Point mutations in a minibinder against a glyoxalase family protein

The target is a glyoxalase/bleomycin resistance protein/dioxygenase from Pseudomonadota.

Target sequence: MFRKVDHVSLTVEDIDEAIEFYTRVMGAELRYRMGPFDAREIPRGEDGRDWTDAHVQVPDARLNIAMLKLCENLGMELFQYDRPEDAATVPPRNCDVGARHICLQVDDVEAAINYLAENGCSAMAGPIVSEGGPAPDSLSWYVTDPFGHQMELVQYT

Starting binder sequence: NKKKRQYKVQQLINQLMMLLRAGEPLDVDDIAAQLMEIYGITESDPHLQEAVRRMRATEDGQERLQAVLAFFKAKM

Modelled complex:
Amino acid sequence: MFRKVDHVSLTVEDIDEAIEFYTRVMGAELRYRMGPFDAREIPRGEDGRDWTDAHVQVPDARLNIAMLKLCENLGMELFQYDRPEDAATVPPRNCDVGARHICLQVDDVEAAINYLAENGCSAMAGPIVSEGGPAPDSLSWYVTDPFGHQMELVQYT
Amino acid sequence: NKKKRQYKVQQLINQLMMLLRAGEPLDVDDIAAQLMEIYGITESDPHLQEAVRRMRATEDGQERLQAVLAFFKAKM
Repeated sequence: MFRKVDHVSLTVEDIDEAIEFYTRVMGAELRYRMGPFDAREIPRGEDGRDWTDAHVQVPDARLNIAMLKLCENLGMELFQYDRPEDAATVPPRNCDVGARHICLQVDDVEAAINYLAENGCSAMAGPIVSEGGPAPDSLSWYVTDPFGHQMELVQYT
Repeated sequence: NKKKRQYKVQQLINQLMMLLRAGEPLDVDDIAAQLMEIYGITESDPHLQEAVRRMRATEDGQERLQAVLAFFKAKM
């Protein structure tokens, strides 16, 4: 039934800034862009819903899309919504329902955290040392990107 | 009718997005044929002529998609 993870999606305030960051800082490849799509400029469907309402349940939206490839295996889809104007801009806290993060495996978590911190990311305290338990031994470290999205780095030891 | 047209328009947009995601070409002649069928128009339609002109001026799929979206806006 389910075959693989095709991509994850992130909503950002400024898609051009996000593309620049992920490609320059994190080595992502920009695969394609699409947009703008403006629900006001697309005929409604047979059920009377506009295009953005029908497909993503955000009526009357104007948006742009970019697809990136991060590392060897992760599609990363970016959305910028110019409408609705009342969209929340404060990201969820890690304790909030709907909070999520992407975890990236790295060879050296301390070096990676320092590199990200020099490039506009905000690291939390770390590393988290996991040893002697049922999970594989690791060092992990949480970091927030410039757009408010939570990342985790993991180094298996 | 108008409801059937609206459905076919959204299907075409979704088709073009799928082609872009797959890295497949957005074929100008195929798109023009679909627009003529959907709207019941011929090659003489001035909005179709403009959309075809814009699509042929580029090989970039996203720019061709924008030309199609502009056509839909003009027909509204």

All structures are computed models, and all effects on binding are predicted from them rather than measured.

The R21W mutation is predicted to compromise affinity severely relative to the starting binder, which serves as the template until a variant improves on it. In the binder's first helix, R21 forms a salt bridge with target E77, lies against Y32 and makes a backbone hydrogen bond to R31. Tryptophan yields no reliable bound arrangement, plausibly because a bulky, neutral ring cannot replace the charge pairing.

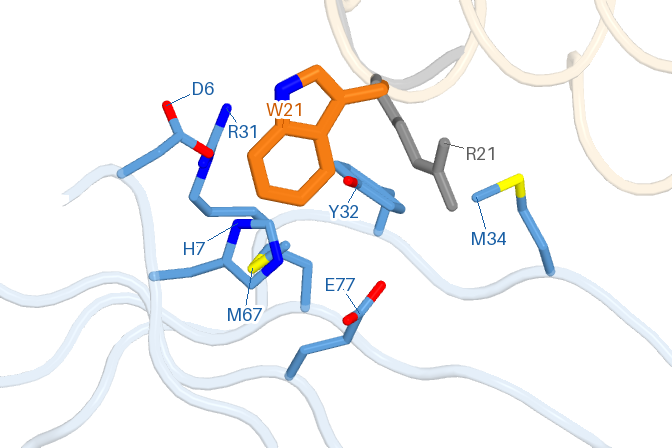
R21W overlaid on the template's pose, with the old side chain gray, the new one orange and target residues, including R31, Y32 and E77, blue. Each close-up shows one of several predicted models, with close polar atoms joined by dashes; the description keeps to bonds found in a majority of the models.

The binder is changed by M17I, with no net effect on predicted binding. Isoleucine touches target M34, F37 and W51 just as methionine does, suggesting that this hydrophobic patch accepts either medium-sized nonpolar side chain. The template keeps M17.

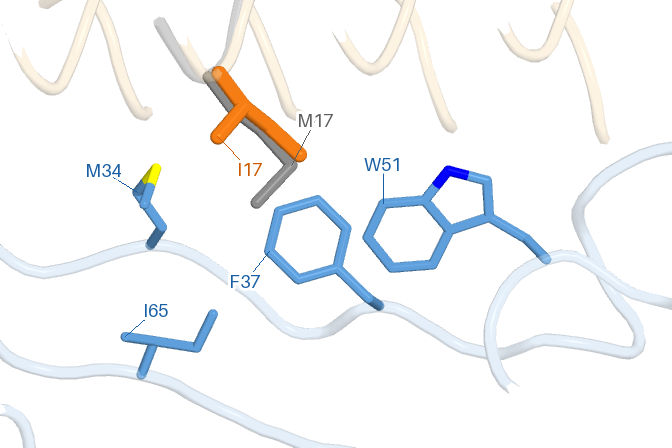
M17I with target M34, F37, W51 and I65.

Under Q62L, the interface is expected to become much weaker. Q62, in the binder's fourth helix, rests on target M34 and hydrogen bonds to the backbone of G35. Leucine has no polar group to make that bond, which may be why the variant cannot be placed on the target with confidence.

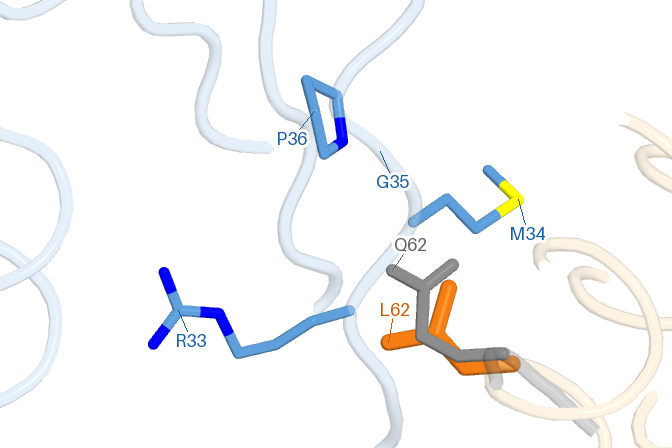
Q62L with target R33, M34, G35 and P36.

The predicted outcome for R21V, compared with the template, is a large loss. Valine lacks the reach and charge with which arginine engages target E77, and the binding mode again becomes uncertain. Since small and large neutral replacements both fare badly, the salt bridge or the long arm lying along target Y32 probably matters.

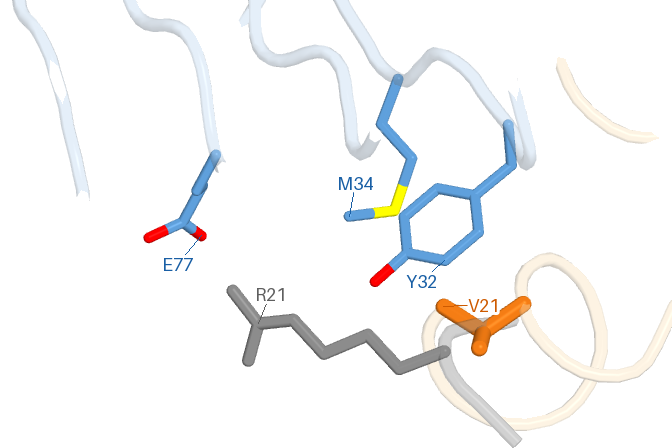
R21V with target Y32, M34 and E77.

The Q62N mutation boosts predicted affinity. Asparagine preserves the contact with target M34 and the hydrogen bond to the G35 backbone, and also touches R33. The shorter amide may let the binder sit closer to this strand. Although binder N14 loses its hydrogen bonds to target W51 and H55 in this model, the variant becomes the template.

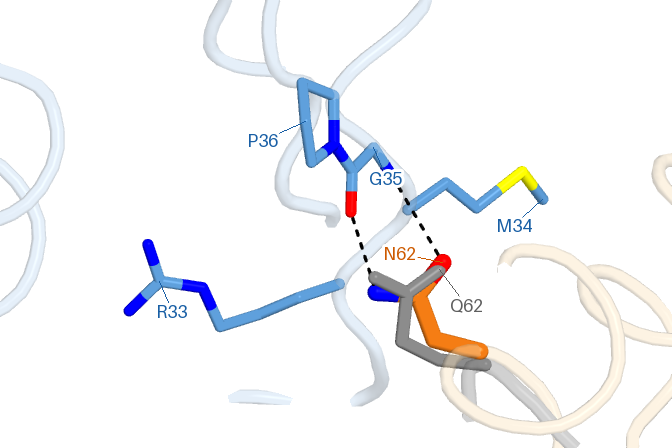
Q62N with target R33, M34, G35 and P36.

When the binder is changed by M17W, severe impairment of binding is predicted. Tryptophan retains target M34 and W51 but trades F37 for I65. Elsewhere, binder R21 leaves target M34, while binder Q66 gains contact with target P36. The rigid indole seems too large to settle where methionine fits.

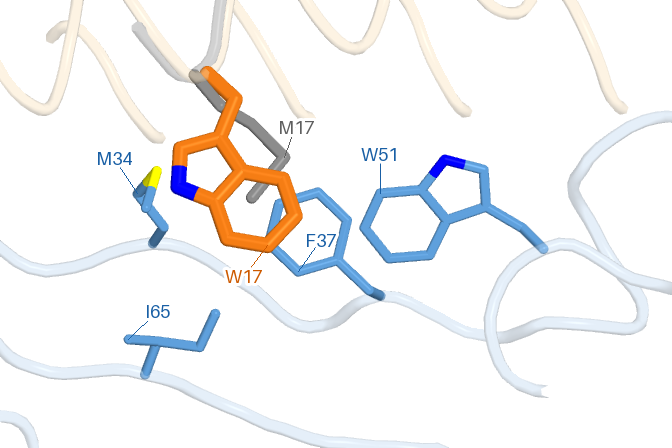
M17W with target M34, F37, W51 and I65.

Under I13Y, the modelled interface becomes much weaker. Binder I13 nestles against target I42 and W51. Tyrosine keeps these neighbors, reaches P43 and hydrogen bonds to W51, while binder M76 loses touch with target E41. These contacts do not explain so large a loss, though crowding by the ring is one possibility.

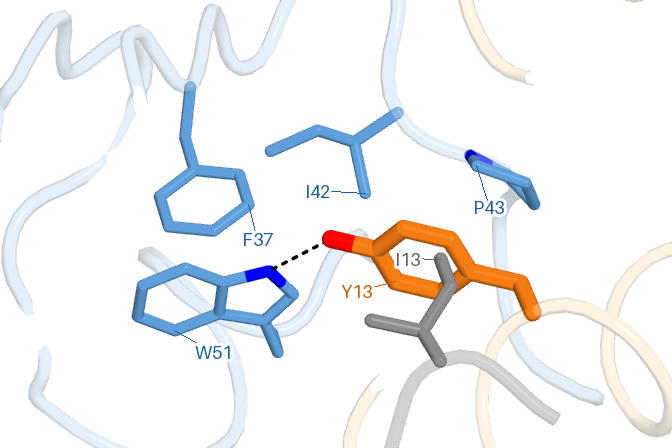
I13Y with target F37, I42, P43 and W51.

For M76A, the computed result against the template is a loss. The binder's terminal methionine lies across E41, I42 and P43 of a target loop, whereas alanine makes no lasting contact. Even at the end of the chain, a long nonpolar side chain appears to cover useful surface, and M76 stays.

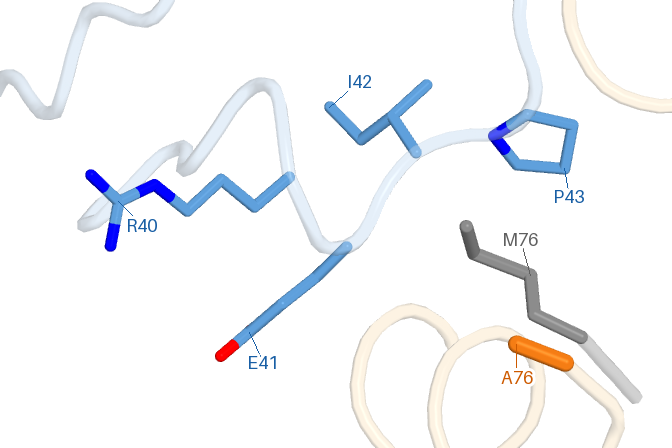
M76A with target R40, E41, I42 and P43.

The L20I mutation is predicted to raise affinity. Leucine meets only target M34, while isoleucine also meets Y32. Moving the branch nearer the backbone leaves size and hydrophobicity much the same, so the benefit probably comes from a better match to the shape of this target strand. I20 joins N62 in the template.

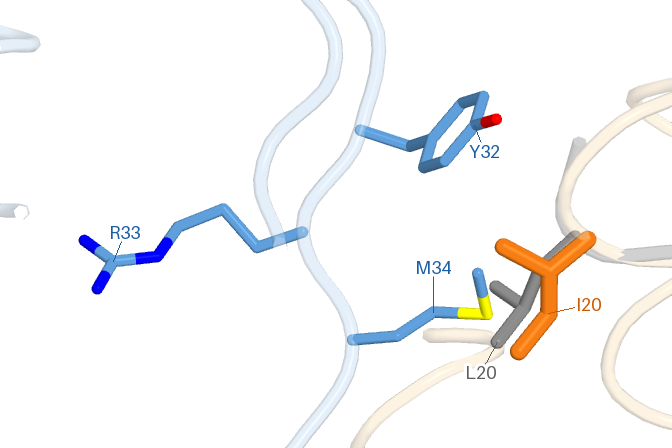
L20I with target Y32, R33 and M34.

Changing the binder by V9L has no net effect on computed binding. Either side chain leans on target P43. Nearby, binder Q6 gains a hydrogen bond to the target R44 backbone, but binder Q10 loses its bond to the target P43 backbone and binder I13 parts from target W51. These and other small shifts may cancel, and V9 is retained.

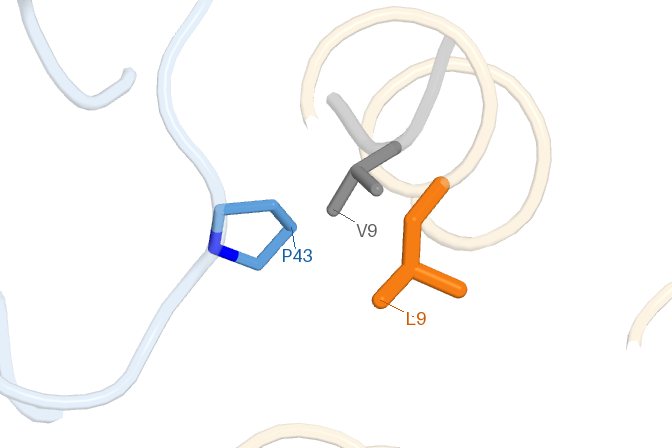
V9L with target P43.

With Q10H, the interface is expected to become stronger. Like glutamine, histidine hydrogen bonds to the backbone of target P43 and contacts G45 and W51. The differences lie elsewhere: binder Q6 now bonds to the target R44 backbone and touches E46, and the backbone hydrogen bond between binder R21 and target R31 reappears. A less flexible hydrogen bond donor may steady the binder against the loop. H10 is carried forward.

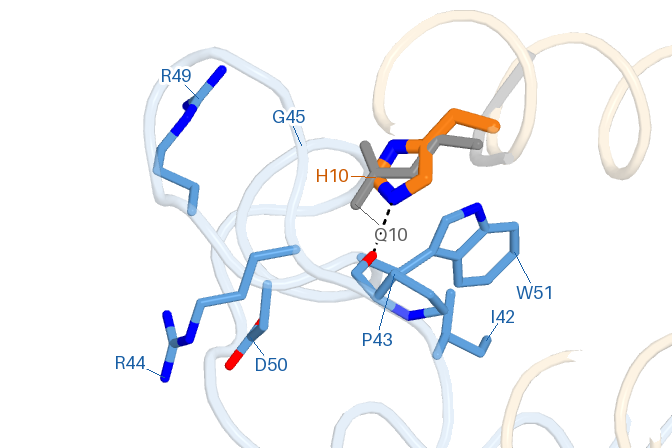
Q10H with target residues including P43, R44, G45 and W51.

The predicted binding outcome for H10Y, relative to this new template, is a loss. Tyrosine lies along target P43, R44, G45 and W51 and hydrogen bonds to H55, but gives up the bond to the P43 backbone. Binder Q6 also loses target G45 and E46, and binder I13 shifts from target W51 to P43. The longer side chain probably puts its donor too far out to hold the loop backbone.

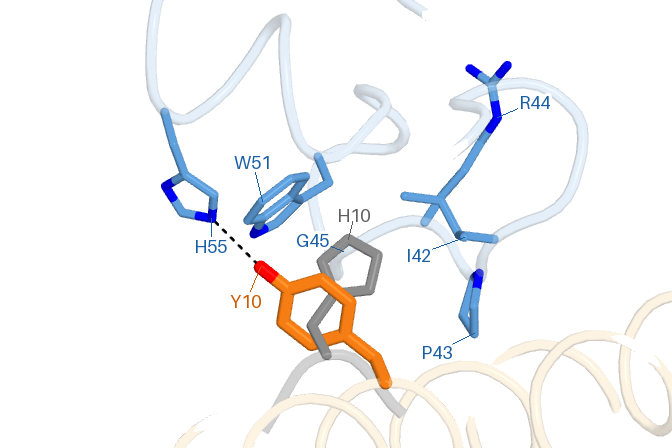
H10Y with target residues including P43, G45, W51 and H55.

The Y7D mutation spares predicted affinity. Tyrosine rests against target E46, whereas aspartate hydrogen bonds to its backbone and brings a negative charge near its carboxylate. Repulsion may offset the new bond, and binder Q6 also loses contact with target E46. Y7 remains.

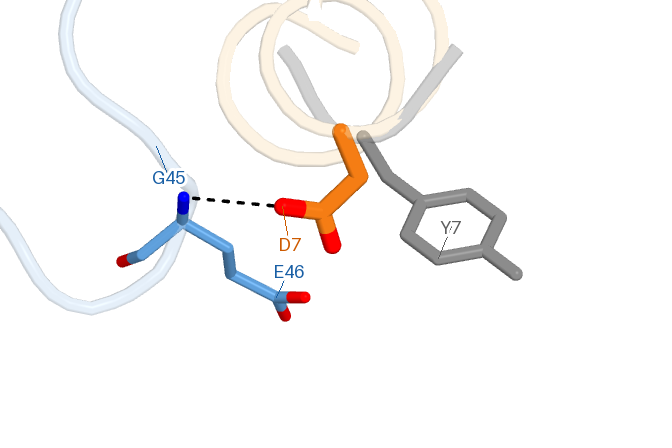
Y7D with target G45 and E46.

The binder is changed by L69Y, and a large impairment follows in modelled binding. From the fourth helix, leucine sits against target F37 and I42. Tyrosine adds contact with target P43 and a hydrogen bond to W51, but binder Q6 loses its hold on target R44 and G45. The polar-tipped ring may suit this nonpolar site poorly and disturb the seating of the loop.

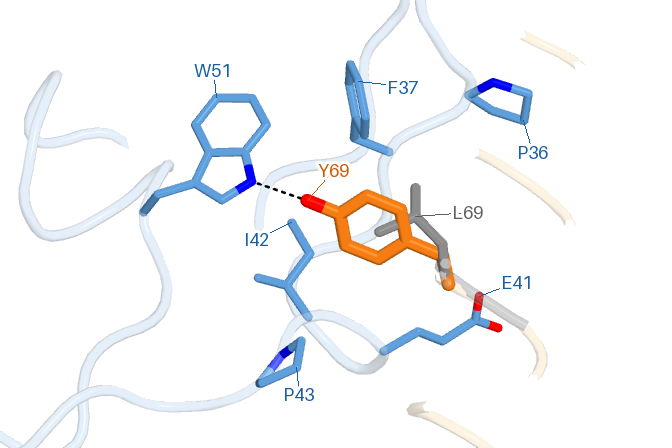
L69Y with target residues including F37, I42, P43 and W51.

Under K3H, the interface is predicted to become neither stronger nor weaker. Histidine touches target E46 as lysine does, so a full positive charge seems unnecessary here. The salt bridge from binder R21 to target E77 is absent from this model, at no evident cost. The template keeps K3.

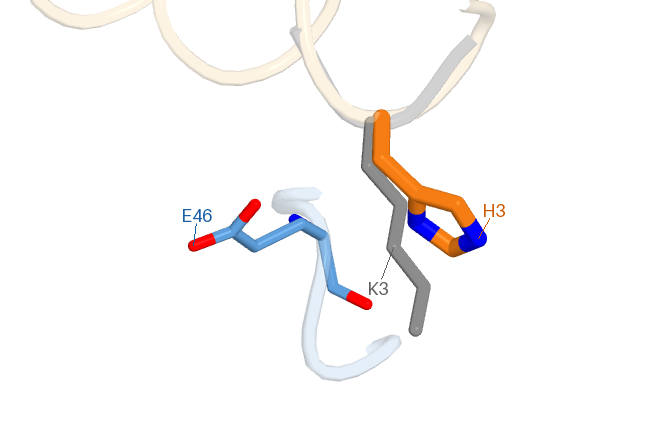
K3H with target E46.

For L69K, the expected outcome against the template is a large loss of binding. Where leucine meets target F37 and I42, lysine leaves the binder without a dependable placement. The likely reason is the cost of burying a charge against hydrophobic side chains, consistent with a site that prefers a compact, wholly nonpolar residue.

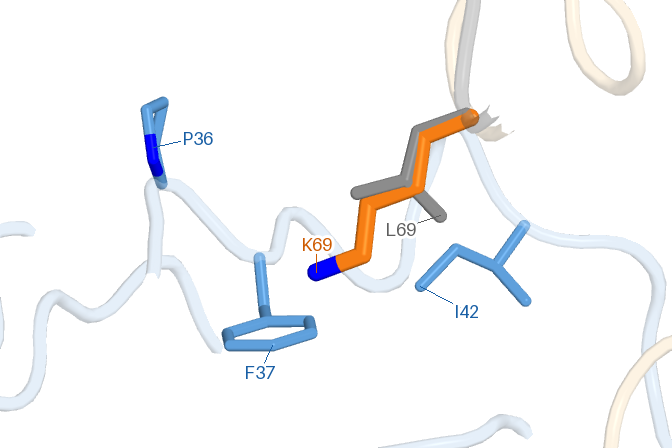
L69K overlaid on the template's pose, with target P36, F37 and I42.

The K3R mutation leaves computed affinity about the same. Arginine preserves the positive charge and the contact with target E46, although binder Q6 loses its hydrogen bond to the target R44 backbone. This position near the binder's N terminus appears permissive, and the template is unchanged.

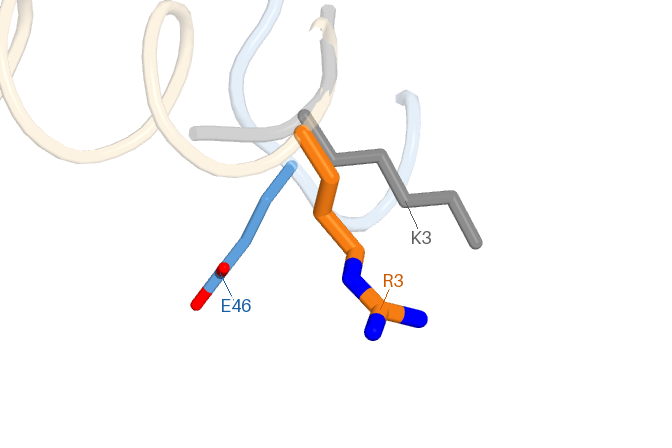
K3R with target E46.

Changing the binder by Q6R brings no net effect on predicted binding. Arginine stays against target R44 and G45 but lacks glutamine's hydrogen bond to the R44 backbone and its contact with E46. The salt bridge between binder R21 and target E77 also disappears. The contacts do not show what compensates, and Q6 is kept.

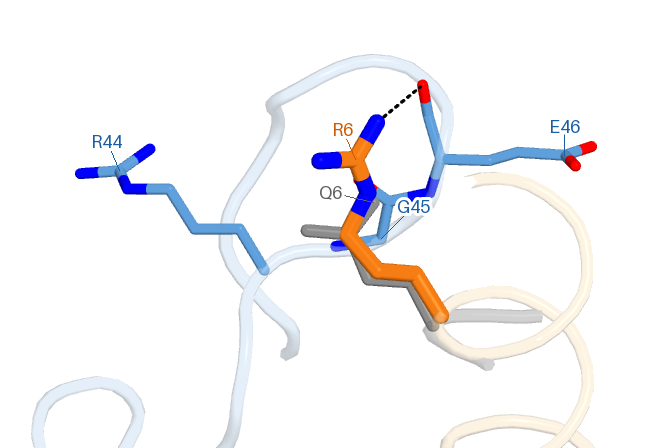
Q6R with target R44, G45 and E46.

The best design overall is Q10H/L20I/Q62N, which has a confidently modelled interface and is predicted to bind far better than the starting binder.

Final binder sequence: NKKKRQYKVHQLINQLMMLIRAGEPLDVDDIAAQLMEIYGITESDPHLQEAVRRMRATEDGNERLQAVLAFFKAKM

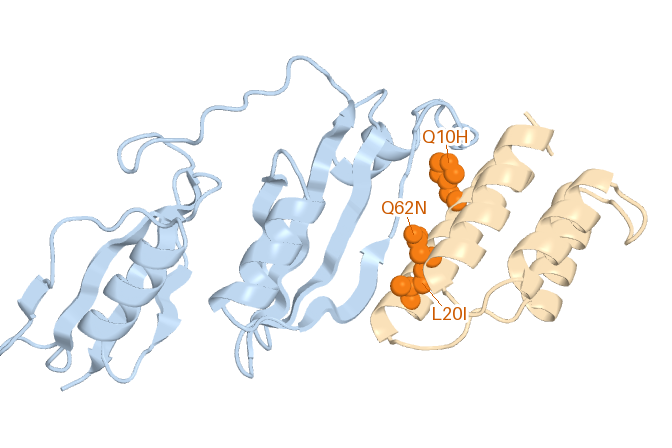
The final complex, with the target pale blue, the binder pale orange and the Q10H/L20I/Q62N side chains as orange spheres.

The predictions favor a binder that covers the target's hydrophobic surface, formed by M34, F37, I42 and W51, with medium-sized nonpolar side chains: isoleucine at binder position 13, methionine or isoleucine at 17, and leucine at 69. Large aromatics at these positions, or lysine at 69, are best avoided, even when a ring offers a new hydrogen bond. On either side, binder I20 extends the contact to target Y32, and binder M76 covers the target loop from E41 to P43.

Around this center, the predictions favor compact polar residues that bond to the target's backbone: histidine at binder position 10, in preference to glutamine or tyrosine, and an amide at 62, where asparagine is better than glutamine and leucine is strongly disfavored. Binder position 21 calls for arginine rather than valine or tryptophan, although its salt bridge to target E77 sometimes vanishes without penalty and is unlikely to be the whole reason. Binder positions 3, 6, 7 and 9 tolerate the mutations tried and appear to offer the most freedom.